Researcher: A glutamate ends the target chain, on a flexible-looking tail beside a helical surface. The target is an SLH domain protein from Treponema, and the binder is an antibody Fv.

Target: MKKMCVLPAVFVLCVTAYAQRADFVTRLIAADKATYGEVCYLSAVYQGFVGENASYEDALHALVQKGQVNFRADVNGAVTLQELSWLMAKLWDIKGGLMYRATKQSARYTFRQFKVDGILPATADPSKKASGSDVLNMYTACLRTYGGAE

Starting antibody: VH: QVQLVESGGGVVRPGRSLRLSCAASGFTFSDHGMNWVRQAPGKGLEWVAYIRAKYGSQYYRDSVKGRFTISRDDSKNTLYLQMNSLRTEDTAVYYCARIDLERGPNGYDYRVIDVWGLGTTVTVSS VL: DIVMTQSPLSLSVTPGEPASISCRSSQSFFLLGIGDRLDWYLQKPGHSPQLLIYLVSNRASGVPDRFSGSGSGTEYTLKISRVEAEDVGVYYCMQHGIHTSTFGQGTKLEIK

Predicted starting complex, target first:
């Protein structure tokens, strides 16, 4: 339920911040195609690199500075399942097996590792444009699989 | 009886190195992530570094990144902290601290620091 | 790093009376599926810290029910309904991030 303040400017600012988090999750769930901005925002916020009020551009740039996102990525560009797998592996800092660790072909081997680990079905198409549902499904599968490894 | 025993503290000059050890017993060490947490004299707790159980990923507070290295040897049940380029600001009691899993919401595990050692003292002074 | 700010930094309480400690963060540390990853620790004089409350409001094993935690977003509270002599020490909030963690400055609880 959205909070509405009757509105001195201070209360508008407060409502706006809360509404942005709720709004982000709602928009992502409904999105037919997730963007780099949305996925990088999710990742950078959860990694603590930026605050919840950061722009998508700031989140993307933070991840570029960390070496997690290619500097040529377009904040408004659609994310493929393979690219999403790479971003999720960076969020959860997934090391994988020996072959995955030994290779520098990270996005391709990340996607394969996720199939092996049951994060993705064996038939998943790496070039498919990820929906917001795909982002959340992959996030929750990673949380279940890697979040309790300790 | 879960126990964590730190050692390797001492008095050193700035710019020198020390290696801390933490001997673990009474649990399966390889199943647990591990932290170093420090406390300067008369000051509060400060998280320093964390190493995951599986795959051994390491994380550091910004002020020690590049100078300190956390590591573990699961065959010896021992956690390490290699401290290089020590500064007077690094003077503290250093605690070894175990991560365990609590039951979280929605069927997910939640990580807590459940067991702490007694600490080892590092003094960096000229 | 996320900054955790505790208030008050020192508290003197008559035995049997309540105590309340606040913790504020510089930004959210919410994780979808888990919640607000905020823990409370107590360091008694001369001892190592011990876990008191985890995930905002859950008491660790052996912690008396006079301790309770609450909060969300960036503001959290630890309450002790009736302070006892054994409760003396320094209380810390801590956010437990995906990769890094941050403690508050601590709140020293003393008995009047």
């Amino acid at each position: 339920m959205k909070k509405m303040c009757v509105l001195p400017a201070v209360f508008v600012l407060c409502v706006t911040a809360y509404a942005q988090r709720a709004d982000f999750v709602t928009r992502l769930i409904a999105a037919d195609k997730a963007t780099y901005g949305e996925v990088c925002y999710l990742s950078a916020v959860y990694q603590g690199f930026v605050g919840e009020n950061a722009s998508y551009e700031d989140a993307l740039h933070a991840l570029v500075q960390k070496g997690q996102v290619n500097f040529r990525a377009d904040v408004n560009g659609a994310v493929t399942l393979q690219e999403l797998s790479w971003l999720m592996a960076k969020l959860w800092d997934i090391k994988g097996g020996l072959m995955y660790r030994a290779t520098k072909q990270s996005a391709r081997y990340t996607f394969r590792q996720f199939k092996v680990d049951g994060i993705l079905p064996a038939t998943a198409d790496p070039s498919k444009k990820a929906s917001g549902s795909d982002v959340l499904n992959m996030y929750t599968a990673c949380l279940r699989t890697y979040g309790g490894a300790e | 009886q879960v126990q964590l025993v730190e050692s390797g503290g001492g008095v050193v000059r700035p710019g020198r190195s020390l290696r801390l050890s933490c001997a673990a017993s009474g649990f399966t060490f390889s199943d647990h992530g591990m932290n170093w947490v420090r406390q300067a004299p008369g000051k509060g707790l400060e998280w320093v570094a964390y190493i995951r159980a599986k795959y051994g990923s390491q994380y550091y507070r910004d002020s020690v990144k590049g100078r300190f290295t956390i590591s573990r040897d699961d065959s010896k049940n021992t956690l390490y902290l290699q401290m290089n380029s020590l500064r007077t600001e690094d003077t503290a009691v250093y605690y070894c601290a175990r991560i365990d899993l609590e039951r979280g919401p929605n069927g997910y595990d939640y990580r807590v620091i459940d067991v702490w050692g007694l600490g080892t003292t590092v003094t960096v002074s000229s | 790093d996320i900054v955790m700010t505790q208030s008050p930094l020192s508290l003197s309480v008559t035995p049997g009376e309540p105590a309340s400690i606040s913790c504020r963060s510089s930004q959210s540390f919410f994780l979808l599926g888990i919640g607000d990853r905020l823990d409370w620790y107590l360091q008694k004089p001369g001892h190592s810290p011990q876990l008191l409350i985890y995930l905002v409001s859950n008491r660790a094993s052996g912690v008396p029910d006079r301790f309770s935690g609450s909060g969300s977003g960036t503001e959290y509270t630890l309450k002790i309904s009736r302070v006892e002599a054994e409760d003396v020490g320094v209380y810390y909030c801590m956010q437990h991030g995906i990769h890094t963690s941050t403690f508050g400055q601590g709140t020293k609880l003393e008995i009047k």

Numbering runs sequentially along each chain. How is that glutamate held?

Modeller: All structures and binding effects here are computed, not measured. Heavy-chain Arg52 and Arg111 form salt bridges with it, target Glu150, while light-chain Leu31 and Leu32 cover target Tyr46 and Tyr139 on the helices.

Researcher: What does heavy-chain Asp31→Glu + Tyr108→Leu + Arg111→Tyr do?

Modeller: Predicted affinity falls sharply, with no reliable placement for the mutant. Arg111 had bound target Glu150 and the Gly147 backbone, Tyr108 lay against target Leu143 and Arg144, and Asp31 only grazed Glu150. Losing the positive charge may matter, but the substitutions cannot be separated.

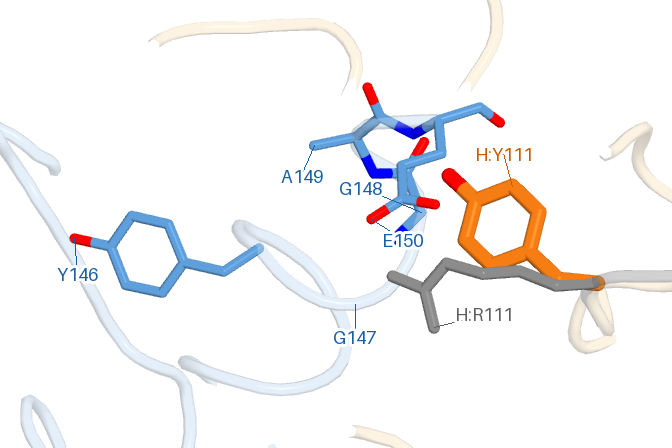
Heavy-chain Arg111→Tyr overlaid on the earlier complex near target Tyr146 to Glu150, with the old side chain gray, the new orange and the target blue. Here and below, any dashes link polar atoms that lie close in one sampled model; the text follows the consensus of the predictions, so the two can differ.

Researcher: And light-chain Gly33→Val?

Modeller: The modelled interface deteriorates badly, leaving no dependable arrangement. The glycine only brushes target Leu143, so I infer that valine's branched side chain crowds that helix or distorts CDR-L1.

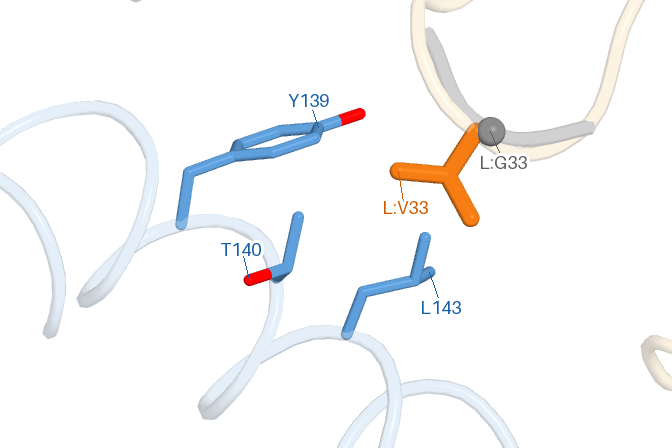
Light-chain Gly33→Val overlaid on the earlier complex beside target Tyr139, Thr140 and Leu143.

Researcher: What about heavy-chain Asp31→Gly + Tyr108→Phe?

Modeller: Predicted affinity increases, and this becomes the parent sequence, the base for further mutants. The contacts do not explain it: position 31 still skims target Glu150, and the ring still rests on target Leu143 and Arg144. Removing an acid near Glu150 or a hydroxyl near leucine could help.

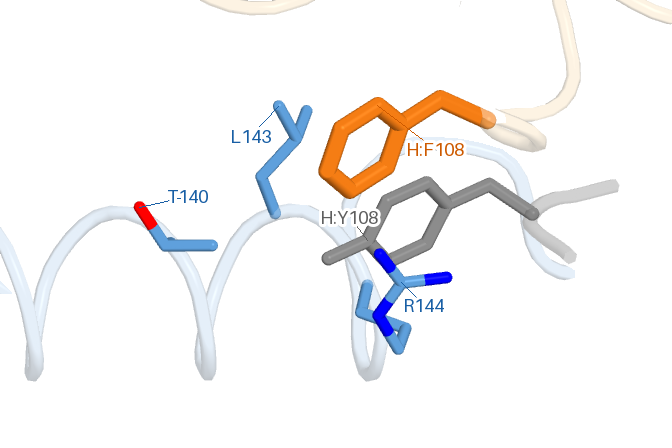
Heavy-chain Tyr108→Phe with target Thr140, Leu143 and Arg144.

Researcher: How does heavy-chain Ala53→Asn + Phe108→Gln + light-chain Ser28→Asn fare?

Modeller: The modelled interaction gets much weaker, and its geometry is uncertain. In the parent sequence, Ala53 hydrogen-bonds through its backbone to target Glu150, Ser28 bonds to target Glu52, and Phe108 covers target Leu143. Glutamine may suit that nonpolar patch poorly, or either asparagine may be too large.

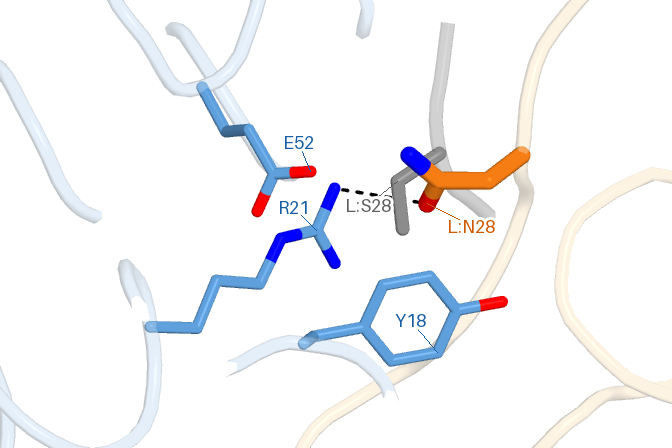
Light-chain Ser28→Asn with target Tyr18, Arg21 and Glu52.

Researcher: Take heavy-chain Ile99→Thr + Leu101→Ser + light-chain Gly97→Arg.

Modeller: The modelled interface improves, and all three are carried forward. Ile99 and Leu101 had pressed against target Glu150. Now Thr99 meets target Ala149, Ser101 hydrogen-bonds to its backbone, and Arg97 reaches target Gly48, where glycine made no lasting contact.

The antibody shifts: heavy-chain Gly33 pairs backbones with Ala149, and heavy-chain Arg52 bonds to the target backbone at Trp92 and Asp93. Heavy-chain Arg111 and Tyr50 give up their salt bridge and hydrogen bond to Glu150. Small polar residues plausibly suit the tail's exposed backbone, though no single substitution can take credit.

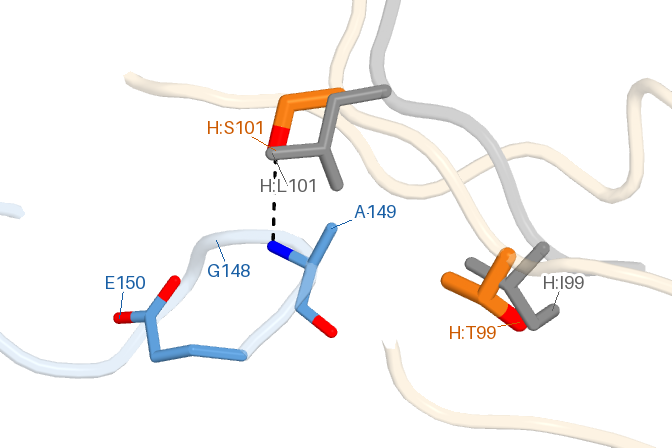
Heavy-chain Ile99→Thr + Leu101→Ser with target Gly148, Ala149 and Glu150.

Researcher: What happens with light-chain Leu32→His?

Modeller: Predicted affinity decreases, so leucine stays. It nestles among target Val25, Tyr46 and Tyr139, whereas histidine packs only against Tyr139, although its backbone bonds to both tyrosines. A polar ring seems a poorer fit for this hydrophobic patch.

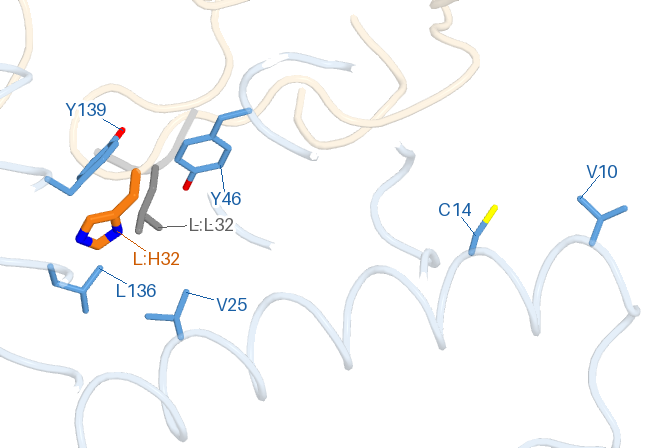
Light-chain Leu32→His with target Val25, Tyr46, Leu136 and Tyr139.

Researcher: And heavy-chain Asn106→Met?

Modeller: Predicted affinity is essentially unchanged, and the parent sequence stands. Asparagine grazes target Leu13, while methionine finds no stable partner. The antibody shifts, moving heavy-chain Arg52 from target Trp92 and Asp93 to Thr145, Tyr146 and Glu150, with no evident net benefit.

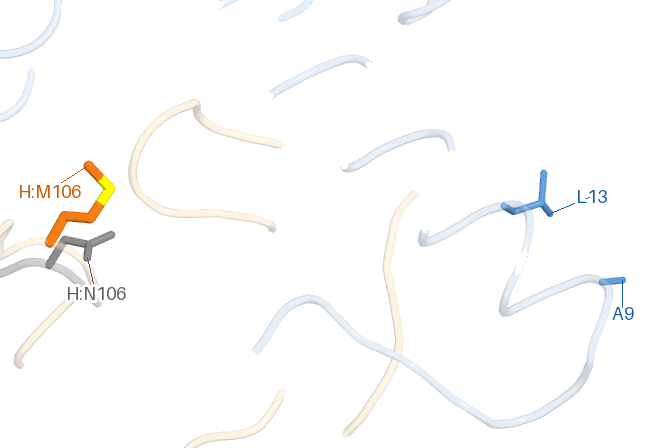
Heavy-chain Asn106→Met with target Ala9 and Leu13.

Researcher: What does light-chain His99→Tyr give?

Modeller: The modelled interaction gets stronger, and tyrosine joins the parent sequence. Histidine touched target Trp92 and bonded to the Leu91 backbone. Tyrosine bonds to the Trp92 backbone and lies across both Trp92 and Asp93, so its longer ring probably covers this loop better. Elsewhere, heavy-chain Arg111 gains packing against target Gly147 and Ala149, while heavy-chain Ser57 loses its bond to Asp93.

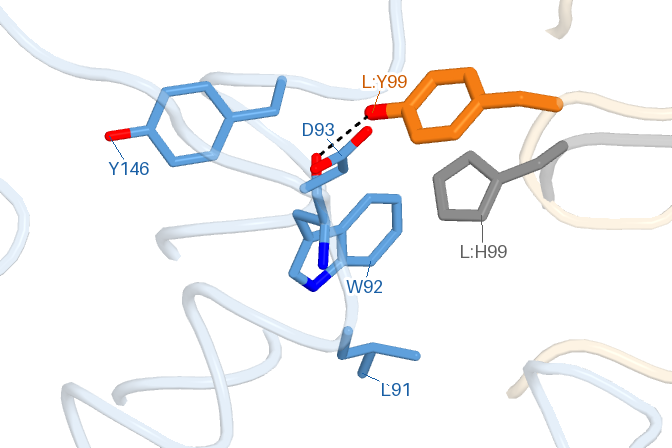
Light-chain His99→Tyr with target Leu91, Trp92, Asp93 and Tyr146.

Researcher: How about heavy-chain Asp100→Asn + light-chain Leu31→Met?

Modeller: Predicted affinity holds about level, so neither is kept. Position 100 remains at the fringe of target Ala149. Methionine extends leucine's contact with target Tyr46 to Trp92 and Tyr139, showing that wider contact need not improve a prediction.

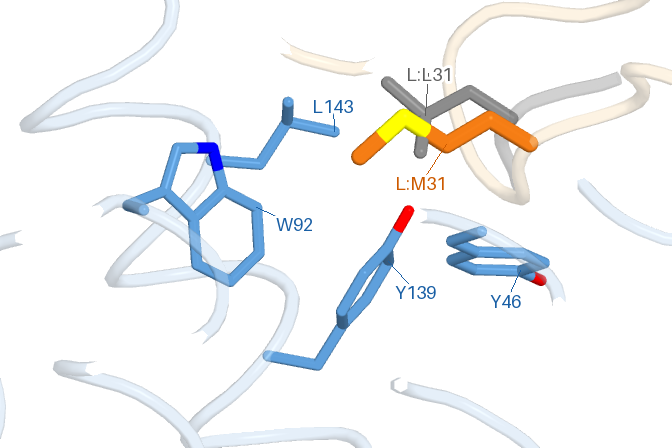
Light-chain Leu31→Met with target Tyr46, Trp92, Tyr139 and Leu143.

Researcher: Consider heavy-chain Tyr50→Phe + Tyr55→Val + light-chain Leu31→Asp.

Modeller: The modelled interface deteriorates. Tyr55 had rested on target Ile94 and Lys95, but valine sits at target Glu150 in a shifted complex. Phe50 leans more fully on target Ala149, which loses its bond to heavy-chain Gly33. Asp31 trades leucine's packing on target Tyr46 for a hydrogen bond to Tyr139. Lost nonpolar coverage may outweigh the new bonds.

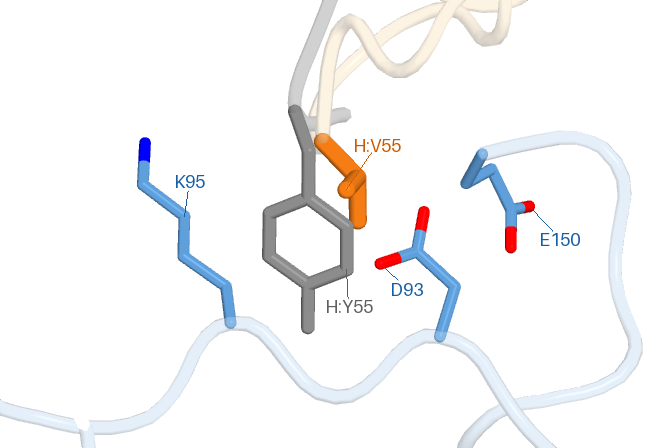
Heavy-chain Tyr55→Val near target Asp93, Lys95 and Glu150, with the earlier antibody overlaid on the new complex.

Researcher: What of heavy-chain Thr99→Ile + Phe108→Tyr + light-chain Arg97→Gly?

Modeller: Predicted affinity falls steeply with these starting residues restored. Position 99 lets go of target Ala149, and position 97 of target Gly48. Tyr108 keeps target Leu143 and Arg144 but lacks phenylalanine's contact with Thr140. This supports the parent's three residues as a group.

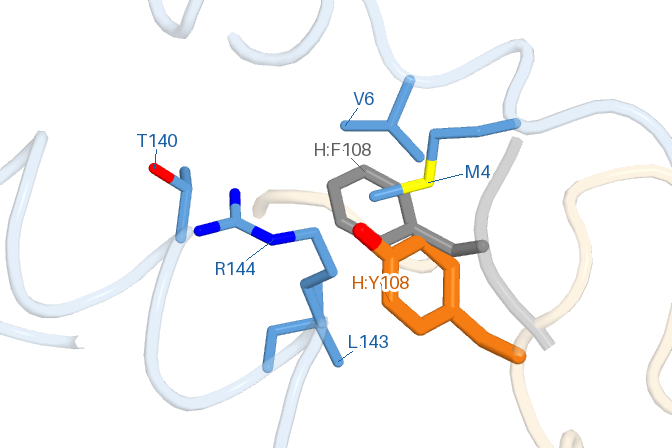
Heavy-chain Phe108→Tyr with target Thr140, Leu143 and Arg144.

Researcher: And heavy-chain Lys54→Ser + Asp100→Leu + Asn106→Gln?

Modeller: The modelled interaction gets far weaker, with no trustworthy structure. Lys54 had lain against target Glu150, while Asp100 and Asn106 scarcely reached target Ala149 and Arg144. Less positive charge near the tail or a reshaped CDR-H3 could be responsible.

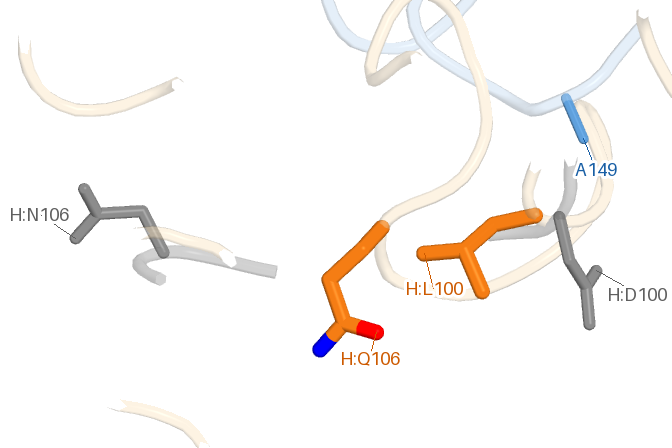
Heavy-chain Asp100→Leu + Asn106→Gln overlaid on the earlier complex near target Ala149.

Researcher: What follows from heavy-chain Ala53→Tyr + Tyr59→His + Arg111→Lys?

Modeller: Predicted affinity decreases greatly, and the mutant cannot be placed reliably. Ala53 had paired backbones with target Glu150, Tyr59 bonded to target Asp93, and Arg111 bonded to the target backbone at Tyr146 and Gly148. Lysine keeps the charge but lacks arginine's spread of hydrogen-bond donors. Crowding at 53 or shorter reach at 59 could equally contribute.

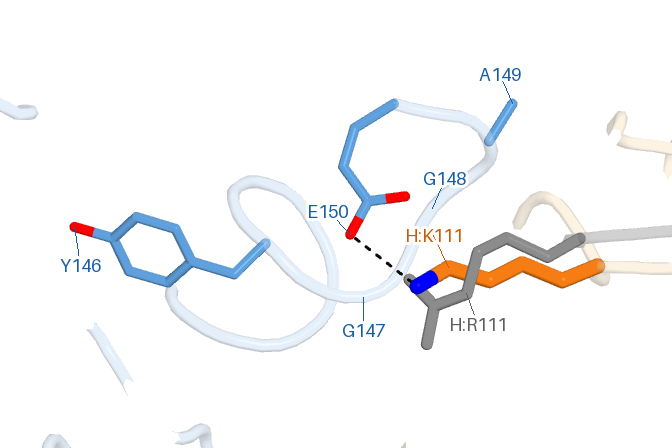
Heavy-chain Arg111→Lys with target Tyr146 to Glu150.

Researcher: How does light-chain Leu32→Ile + Arg37→Met + Ile98→Tyr compare?

Modeller: The modelled interface deteriorates severely. Ile32 keeps target Tyr139 but loses Val25 and Tyr46, and Met37 loses arginine's faint touch on Tyr46. Position 98 leaves target Leu91 and Trp92 for Gln47. Heavy-chain Arg111 also loses part of its hold on the tail. Shape apparently matters here as well as hydrophobicity.

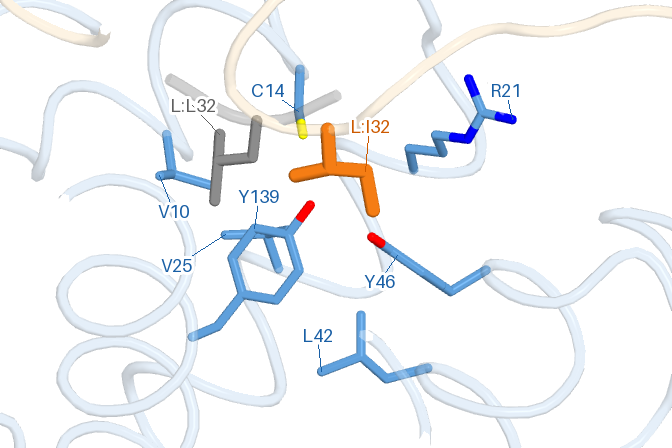
Light-chain Leu32→Ile with target Val25, Leu42, Tyr46 and Tyr139.

Researcher: And heavy-chain Tyr50→Glu + Arg52→Lys + light-chain Ser28→Asn?

Modeller: Predicted affinity falls a long way. Lys52 rests on target Glu150 instead of bonding to the Trp92 and Asp93 backbone. Asn28 only skirts target Arg21 and Glu52, where serine made hydrogen bonds. Glu50 loses tyrosine's marginal contact with target Ala149 and may repel the acidic tail.

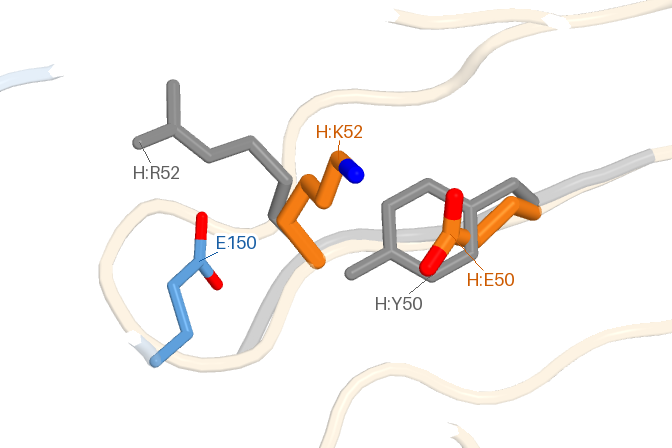
Heavy-chain Tyr50→Glu + Arg52→Lys near target Glu150, with the earlier antibody overlaid on the new complex.

Researcher: Which design comes out best overall?

Modeller: The one carrying heavy-chain Asp31→Gly + Ile99→Thr + Leu101→Ser + Tyr108→Phe and light-chain Gly97→Arg + His99→Tyr. Its predicted affinity rises far above that of the starting antibody, and its interface is modelled with confidence.

Final antibody: VH: QVQLVESGGGVVRPGRSLRLSCAASGFTFSGHGMNWVRQAPGKGLEWVAYIRAKYGSQYYRDSVKGRFTISRDDSKNTLYLQMNSLRTEDTAVYYCARTDSERGPNGFDYRVIDVWGLGTTVTVSS VL: DIVMTQSPLSLSVTPGEPASISCRSSQSFFLLGIGDRLDWYLQKPGHSPQLLIYLVSNRASGVPDRFSGSGSGTEYTLKISRVEAEDVGVYYCMQHRIYTSTFGQGTKLEIK

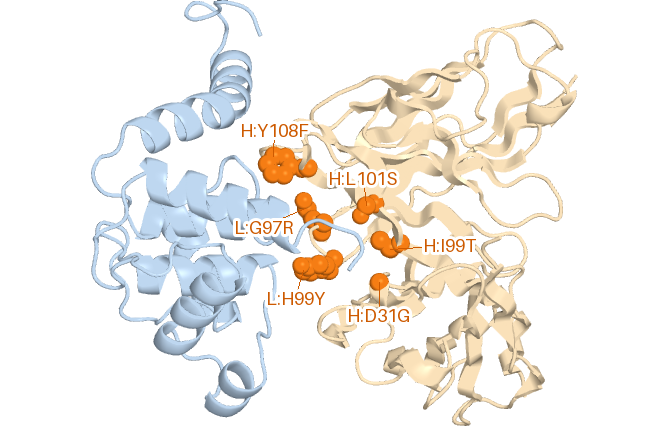
The whole final complex, with the target pale blue, the antibody pale orange and the substituted side chains as orange spheres.

Researcher: So what does this target want from a binder?

Modeller: The predictions favor holding the tail by its backbone, using small polar residues at heavy-chain 99 and 101, arginine at 111, and the backbones of heavy-chain Gly33 and Ala53. Along target Leu91 to Lys95, they favor heavy-chain Arg52 for hydrogen bonds, tyrosine rings at heavy-chain 55 and 59 and light-chain 99, and nonpolar light-chain Ile98. Around the helices, they favor hydrophobic light-chain Leu31 and Leu32 and heavy-chain Phe108, flanked by light-chain Ser28 and Arg97.

They disfavor valine at light-chain 33 and histidine at light-chain 32, which, like the gain from light-chain Tyr99, are isolated effects. Exchanging the interface arginines for lysine, adding acids, or removing the ring at heavy-chain 108 also looks unfavorable, but that evidence comes only from combined substitutions.